Biochemist: The target is dihydroorotate dehydrogenase from seed plants: MDETLEYVYRISTAKEWDELQKNGSTFGGDLDKTTGCFHLSKLDQVKATLENFFRGREDLYLLQIDTKKLGDGLVYESVDDTNFFPHFYGPSRSFSPLPLDAVSKAEKLSLLEGQLSCSLLK

The starting antibody Fv, numbered sequentially along each chain, is: VH: QVQLVQSGAEVKKPGASVKVSCKASGYSLNVRLIHWVRQAPGQGLEWMGRIDLEDGETKYAPRLQDRVTMTRDTSTSTVYMELSSLRSEDTAVYYCARLDPPYPDYWGQGTTVTVSS VL: DVVMTQSPLSLPVTLGQPASISCKSSQSLYFYELYVFLNWFQQRPGQSPRRLIYEVSKRASGVPDRFSGSGSGTDFTLKISRVEAEDVGVYYCMQIFHLPRTFGQGTRLEIK

Co-folded model of the target and the binder:
């Protein structure tokens, strides 16, 4: 249970980030819609996730999400009872859009020596 | 109890279009994705695409994307799949379905579309 | 497109005997926080398909415990511990992580 974390993170496409800013909220990508929740990462999960699934991408932003803005909708869940990831749900575990006002910082991820990075990951 | 009820069988000529409806009843929990899957006679299942009922976003199989359109009418809880420029290869049973775990899957009864000259 | 390859395509089985169906994907289906979105469906003659297994190994509601799924990465297996007459039909694996979502070719299970 990592409820003491001040921030969680969203690895977001530029398209999703644009839609979030334009519309004030986003329903995320196909994974989120398929599973019925927003998939987020703890800070210490971001680097490995980028290396394993997002290598070489030039269209990504890292969004810093204020956990207090997600409230009771933020739940840490695991499929194997060992690795817990933050997920965002609406009321009664419904699927709700991620609100723009939960985003405290957004930084474009750039390749630095072949690895995606930004100042939030130092 | 959730049901997906599809419109009836269709017989079409090559070059025509078909529009199949799928009405959801008894259920409207954050219904997100309705998928369309077809099955040619004696063949396996082919995913055609899906529509998000909440925001209307669609994703289509690339080999059909120029011919398929999916739409929704939220006031009637109905989804439509339209396939244009029909060919004999499009003869199939067309299913709408809720497929996304962990929720129980629900399939329509299927709509037979026959394309013959 | 991710190709899902099933074997065997035809599976005659004696009642009460076990059955095993293989499904291989052309790309890894593993996602870092979630197990693979690999489903198994059963289609009985004349019926719509129904889901048996989701997330590789989880049984859908109402599915008997003689059905089990396993696998990881690119290699997946559906097992029926003791085949019953009602199990006749065609079985499909489906990946739902990559777009387009894709099915295997199907495995026809018959009682010999």
């Amino acid at each position: 249970m990592d409820e003491t974390l001040e921030y969680v993170y969203r690895i977001s496409t530029a398209k999703e980030w644009d839609e979030l800013q334009k519309n004030g909220s986003t329903f995320g990508g196909d994974l989120d819609k398929t599973t019925g929740c927003f998939h987020l990462s703890k800070l210490d999960q971001v680097k490995a996730t980028l290396e394993n699934f997002f290598r070489g991408r030039e269209d990504l932003y890292l969004l810093q999400i204020d956990t207090k803005k997600l409230g009771d909708g933020l739940v840490y869940e695991s499929v194997d009872d060992t690795n817990f990831f933050p997920h965002f749900y609406g009321p009664s575990r419904s699927f709700s859009p991620l609100p723009l006002d939960a985003v405290s910082k957004a930084e474009k991820l750039s390749l630095l020596e072949g690895q995606l990075s930004c100042s939030l990951l130092k | 109890q959730v049901q997906l009820v599809q419109s009836g069988a269709e017989v079409k000529k090559p070059g025509a279009s078909v529009k199949v409806s799928c009405k959801a009843s008894g259920y409207s929990l954050n219904v997100r994705l309705i998928h369309w899957v077809r099955q040619a006679p004696g063949q396996g299942l082919e995913w055609m695409g899906r529509i998000d009922l909440e925001d209307g976003e669609t994703k289509y199989a690339p080999r059909l994307q120029d011919r398929v359109t999916m739409t929704r009418d939220t006031s009637t809880s109905t989804v439509y799949m339209e396939l244009s420029s029909l060919r004999s290869e499009d003869t199939a049973v067309y299913y709408c379905a809720r497929l996304d775990p962990p929720y129980p899957d629900y399939w329509g009864q299927g709509t037979t579309v026959t394309v013959s000259s | 497109d991710v190709v899902m390859t099933q074997s065997p395509l035809s599976l005659p089985v004696t009642l009460g005997q076990p059955a095993s169906i293989s499904c291989k994907s052309s790309q890894s289906l593993y996602f870092y926080e979630l197990y693979v979105f690999l489903n198994w469906f059963q289609q009985r003659p004349g019926q719509s398909p129904r889901r048996l297994i989701y997330e590789v190994s989880k049984r859908a509601s109402g599915v008997p415990d003689r059905f089990s799924g396993s696998g990881s990465g690119t290699d997946f297996t559906l097992k029926i511990s003791r085949v019953e007459a009602e199990d006749v039909g065609v079985y499909y694996c489906m990946q739902i992580f990559h777009l387009p979502r894709t099915f295997g070719q199907g495995t026809r299970l018959e009682i010999k």

Structural biologist: All the structures and binding effects we discuss are computed predictions, not measurements.

Biochemist: With the starting design as the baseline, does VL F37Q improve binding?

Structural biologist: No, predicted binding declines. In CDR-L1, F37 rests against target L31 and T35, whereas the glutamine mutant cannot be placed reliably. A polar amide probably suits that patch poorly.

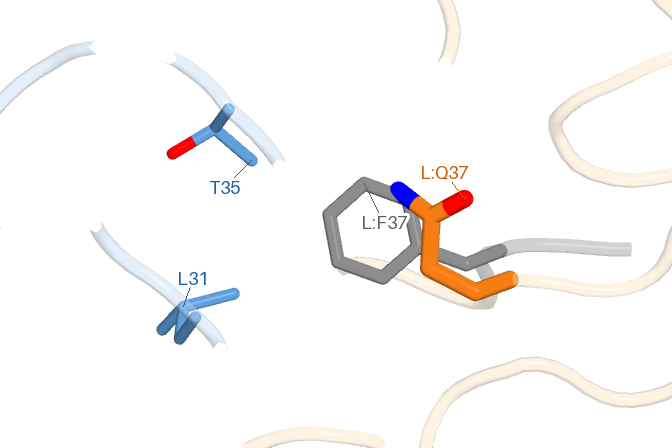
VL F37Q beside target L31 and T35, with the old side chain gray, the new one orange and target residues blue. Here and below, any dashes link polar atoms that lie close in one sampled model; the discussion ignores those that don't recur across predictions.

Biochemist: Would VL L34G help or hurt the interaction?

Structural biologist: It is predicted to help greatly, and becomes the baseline. Both leucine and glycine only graze target V79, but elsewhere in CDR-L1, Y30 gains contact with target F53, and E33 settles against target H87. Glycine's flexibility may let the loop seat its other side chains better.

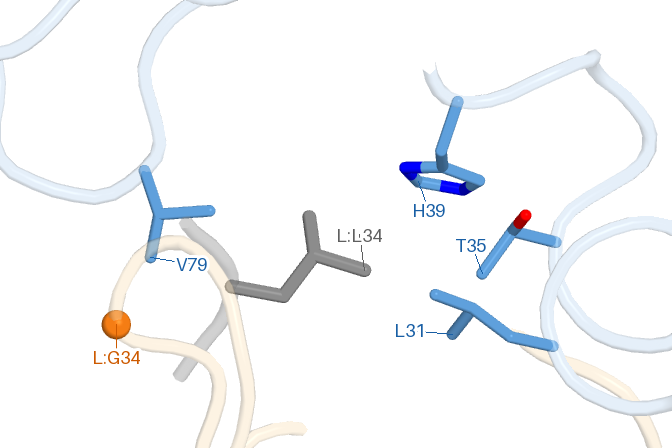
VL L34G with target L31, T35, H39 and V79.

Biochemist: Does the VH D100Y mutant bind more tightly than this baseline?

Structural biologist: No, less tightly, by prediction. The CDR-H3 aspartate sits against target T34, while tyrosine only brushes target K33 and T34. The ring seems to add bulk without finding a fit.

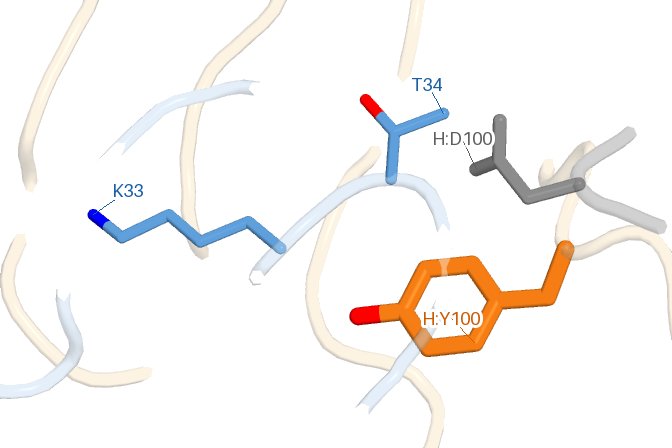
VH D100Y with target K33 and T34.

Biochemist: Is binding improved with VL F37L?

Structural biologist: No, computed binding is on a par, so F37 stays. Leucine loses the packing against target T35 and scarcely reaches target L31. Given the glutamine result, hydrophobic character may matter more here than close contact.

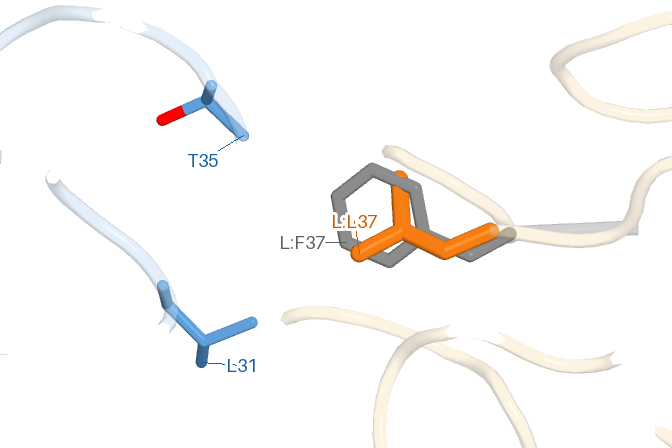
VL F37L with target L31 and T35.

Biochemist: Would VH R32W help or hurt?

Structural biologist: Neither, really, in the predictions, so arginine remains. This CDR-H1 residue lies against target F27 and F95, near the like charge of target K33. Tryptophan makes no lasting contact. VH D55 and E57 lose their salt bridges to target K33, but new ones may compensate, from VH E54 to target K33 and from VH D55 to target K15.

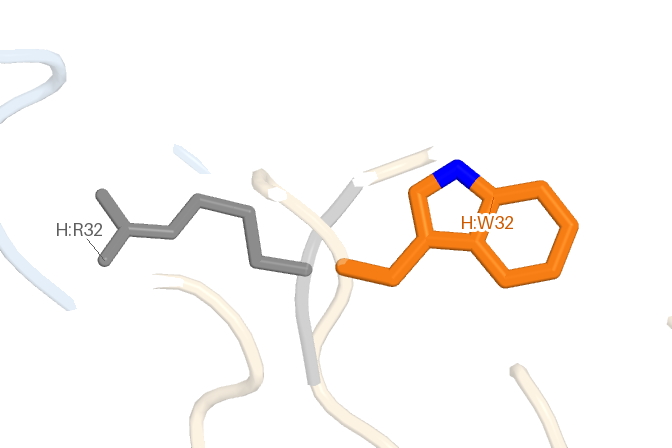
VH R32W, with the old binder laid onto the new pose and no target residue close enough to draw.

Biochemist: Does VL F31N give tighter binding?

Structural biologist: Yes, modelled binding is tighter, and the mutation joins L34G in the baseline. Phenylalanine leans on target L31, while asparagine only skims target L31 and F53. Along the same loop, VL Y35 gains target H87 and VL Y30 loses target F53. That exchange doesn't clearly explain the gain.

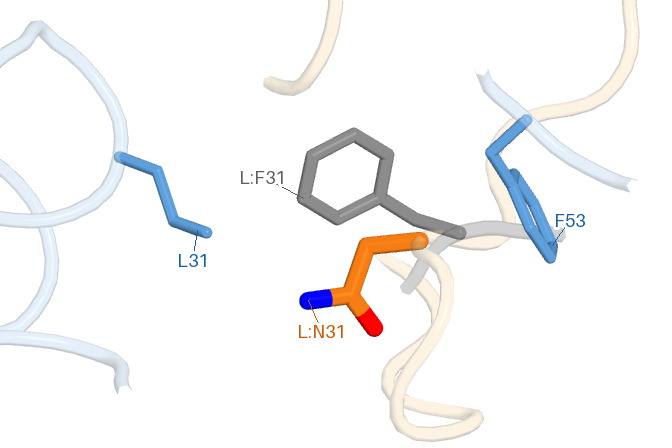
VL F31N with target L31 and F53.

Biochemist: Compared with that baseline, does VH L33Y improve binding?

Structural biologist: No, it is expected to decline. Tyrosine keeps this CDR-H1 position's contact with target K33 and adds a hydrogen bond to target D30, but VH D55 comes away from target F27. Accommodating the larger ring may cost more than the bond repays.

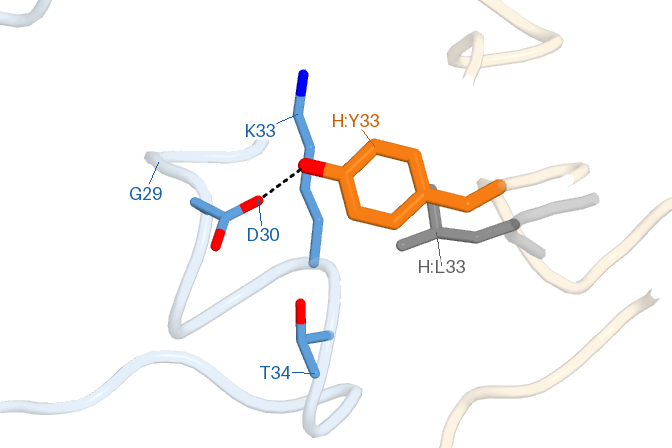
VH L33Y with target G29, D30, K33 and T34.

Biochemist: Does VH D100R help or hurt?

Structural biologist: It helps predicted binding and is carried into the baseline. Where aspartate meets target T34, arginine lies along target T35 and G36. VL I96 now contacts target T34, VL R101 forms a salt bridge with target D30, and VL Y30 regains target F53. The long, flexible side chain may let both chains settle more favorably.

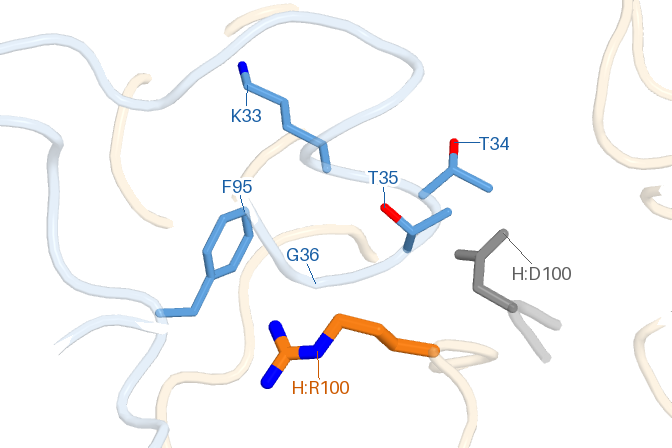
VH D100R with target K33, T34, T35, G36 and F95.

Biochemist: Does the VL Y32V mutant hold the target more tightly?

Structural biologist: No, far less tightly in the model. This CDR-L1 tyrosine spans target T49, F53 and F85. Valine keeps the first two but misses F85, suggesting that this largely aromatic patch needs the ring's reach.

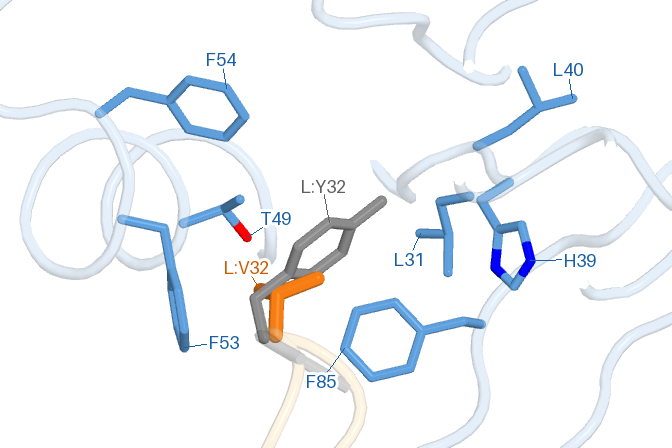
VL Y32V with target residues including T49, F53 and F85.

Biochemist: Does VH R32G improve on the baseline?

Structural biologist: No, computed binding weakens. In this baseline, arginine packs against target F27 and F95 and hydrogen-bonds to their backbones. Glycine merely grazes target K33, and VH D55 and E57 lose their salt bridges to that lysine, although VH V31 picks up target F27. Tryptophan loses those bridges too but brings replacements, which may explain the difference.

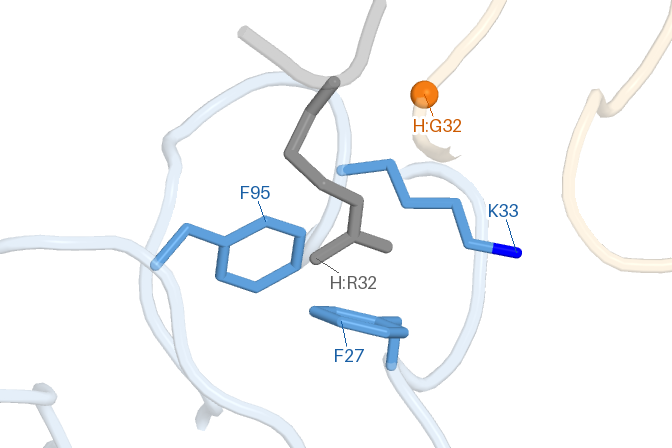
VH R32G with target F27, K33 and F95.

Biochemist: Would VH L33E help or hurt the interaction?

Structural biologist: Hurt, according to the prediction. Like leucine, glutamate rests against target K33, but it forms no salt bridge and puts a negative charge near target D30. Repulsion is a plausible cause.

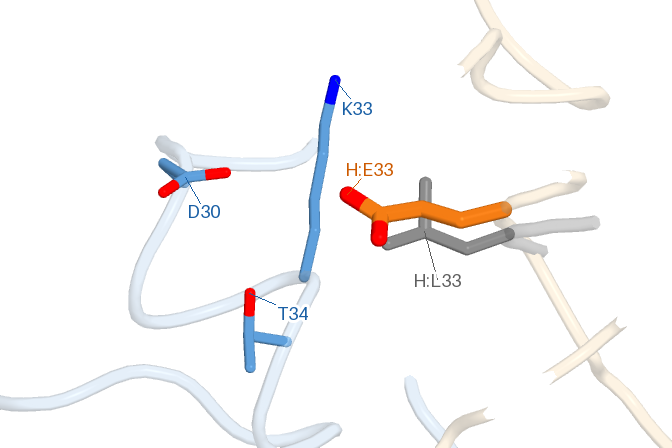
VH L33E with target D30, K33 and T34.

Biochemist: Does VL E33Q bind more tightly than the baseline?

Structural biologist: No, it is predicted to bind far less tightly. The CDR-L1 glutamate hydrogen-bonds to target H39 and H87 and nestles against both and target F85. Glutamine keeps those bonds and adds one to the backbone of target L40, yet stops packing against H87, while VL Y32 loses target F85. I infer that the histidines favor a charged carboxylate over a neutral amide.

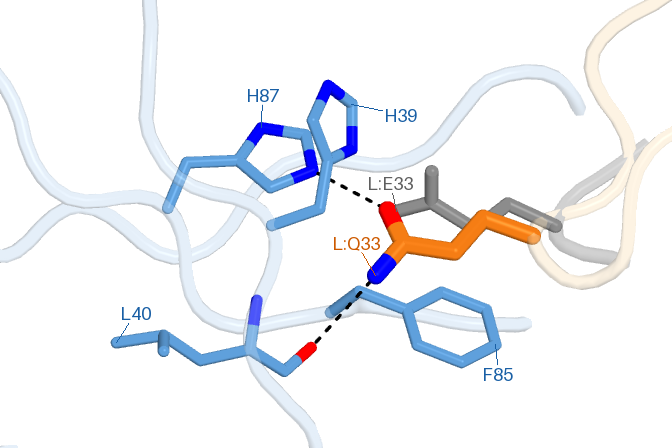
VL E33Q with target H39, L40, F85 and H87.

Biochemist: Is binding improved by VL E33R?

Structural biologist: No, predicted binding falls sharply. The mutant has no trustworthy pose, so its contacts are uncertain. A longer, positive side chain probably cannot replace glutamate between target H39 and H87.

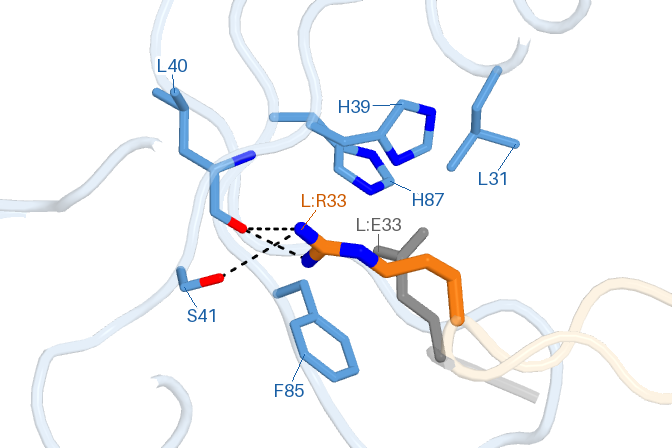
VL E33R with target residues including H39, F85 and H87.

Biochemist: Would VL L99G help or hurt?

Structural biologist: It is expected to hurt a great deal. The CDR-L3 leucine only brushes target D30, and glycine makes no stable contact. VH K59 gains target D30, but VH E54 and D55 lose target F27, and VH R100 loses target G36. Leucine may therefore brace the neighboring VH loops.

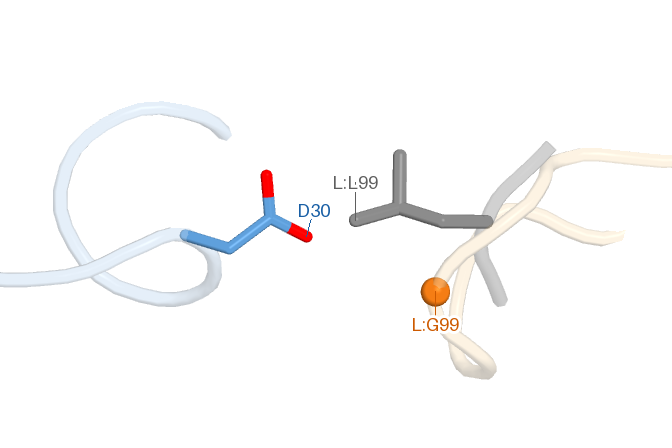
VL L99G with target D30.

Biochemist: Does the VL F97M mutant bind more tightly?

Structural biologist: No, about as tightly in the model, so the baseline stands. The CDR-L3 phenylalanine's faint contact with target D30 disappears, and VL Y30 leaves target F53. Neither contact appears essential.

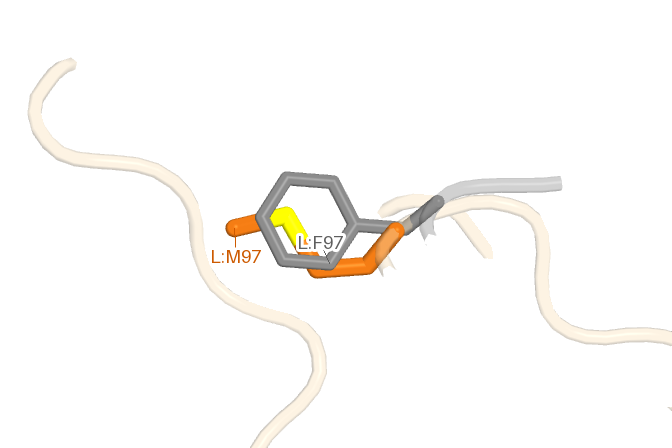
VL F97M, with no target residue close enough to draw.

Biochemist: Which design ranks best overall?

Structural biologist: The one with VL F31N/L34G and VH D100R, predicted to bind far better than the start: VH: QVQLVQSGAEVKKPGASVKVSCKASGYSLNVRLIHWVRQAPGQGLEWMGRIDLEDGETKYAPRLQDRVTMTRDTSTSTVYMELSSLRSEDTAVYYCARLRPPYPDYWGQGTTVTVSS VL: DVVMTQSPLSLPVTLGQPASISCKSSQSLYNYEGYVFLNWFQQRPGQSPRRLIYEVSKRASGVPDRFSGSGSGTDFTLKISRVEAEDVGVYYCMQIFHLPRTFGQGTRLEIK

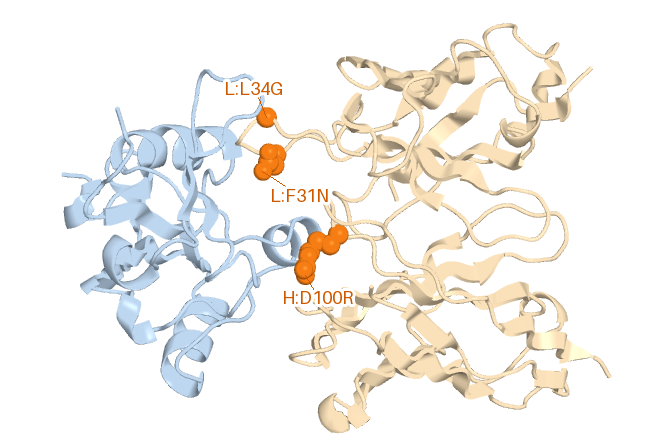
The whole final complex, with the target pale blue, the binder pale orange and side chains that differ from the start as orange spheres.

Biochemist: What does this target want from a binder?

Structural biologist: In VL, the predictions favor glutamate at 33 for target H39 and H87, tyrosine at 32 across target T49, F53 and F85, and a hydrophobic residue at 37 beside target L31. They also prefer asparagine at 31, glycine at 34 and leucine at 99, although these hardly contact the target.

In VH, they favor arginine at 100 along target T35 and G36, leucine at 33 against target K33, and a large side chain at 32. In the modelled complex, VH D52, D55 and E57 pair with target K33, while VH R50 and VL R101 pair with target D30, though no mutant tests those five directly.

The predictions argue most strongly against neutralizing or reversing the charge of VL E33, or shrinking VL Y32 or L99. They also disfavor glutamine at VL 37, glycine at VH 32, glutamate at VH 33, and tyrosine at VH 33 or 100.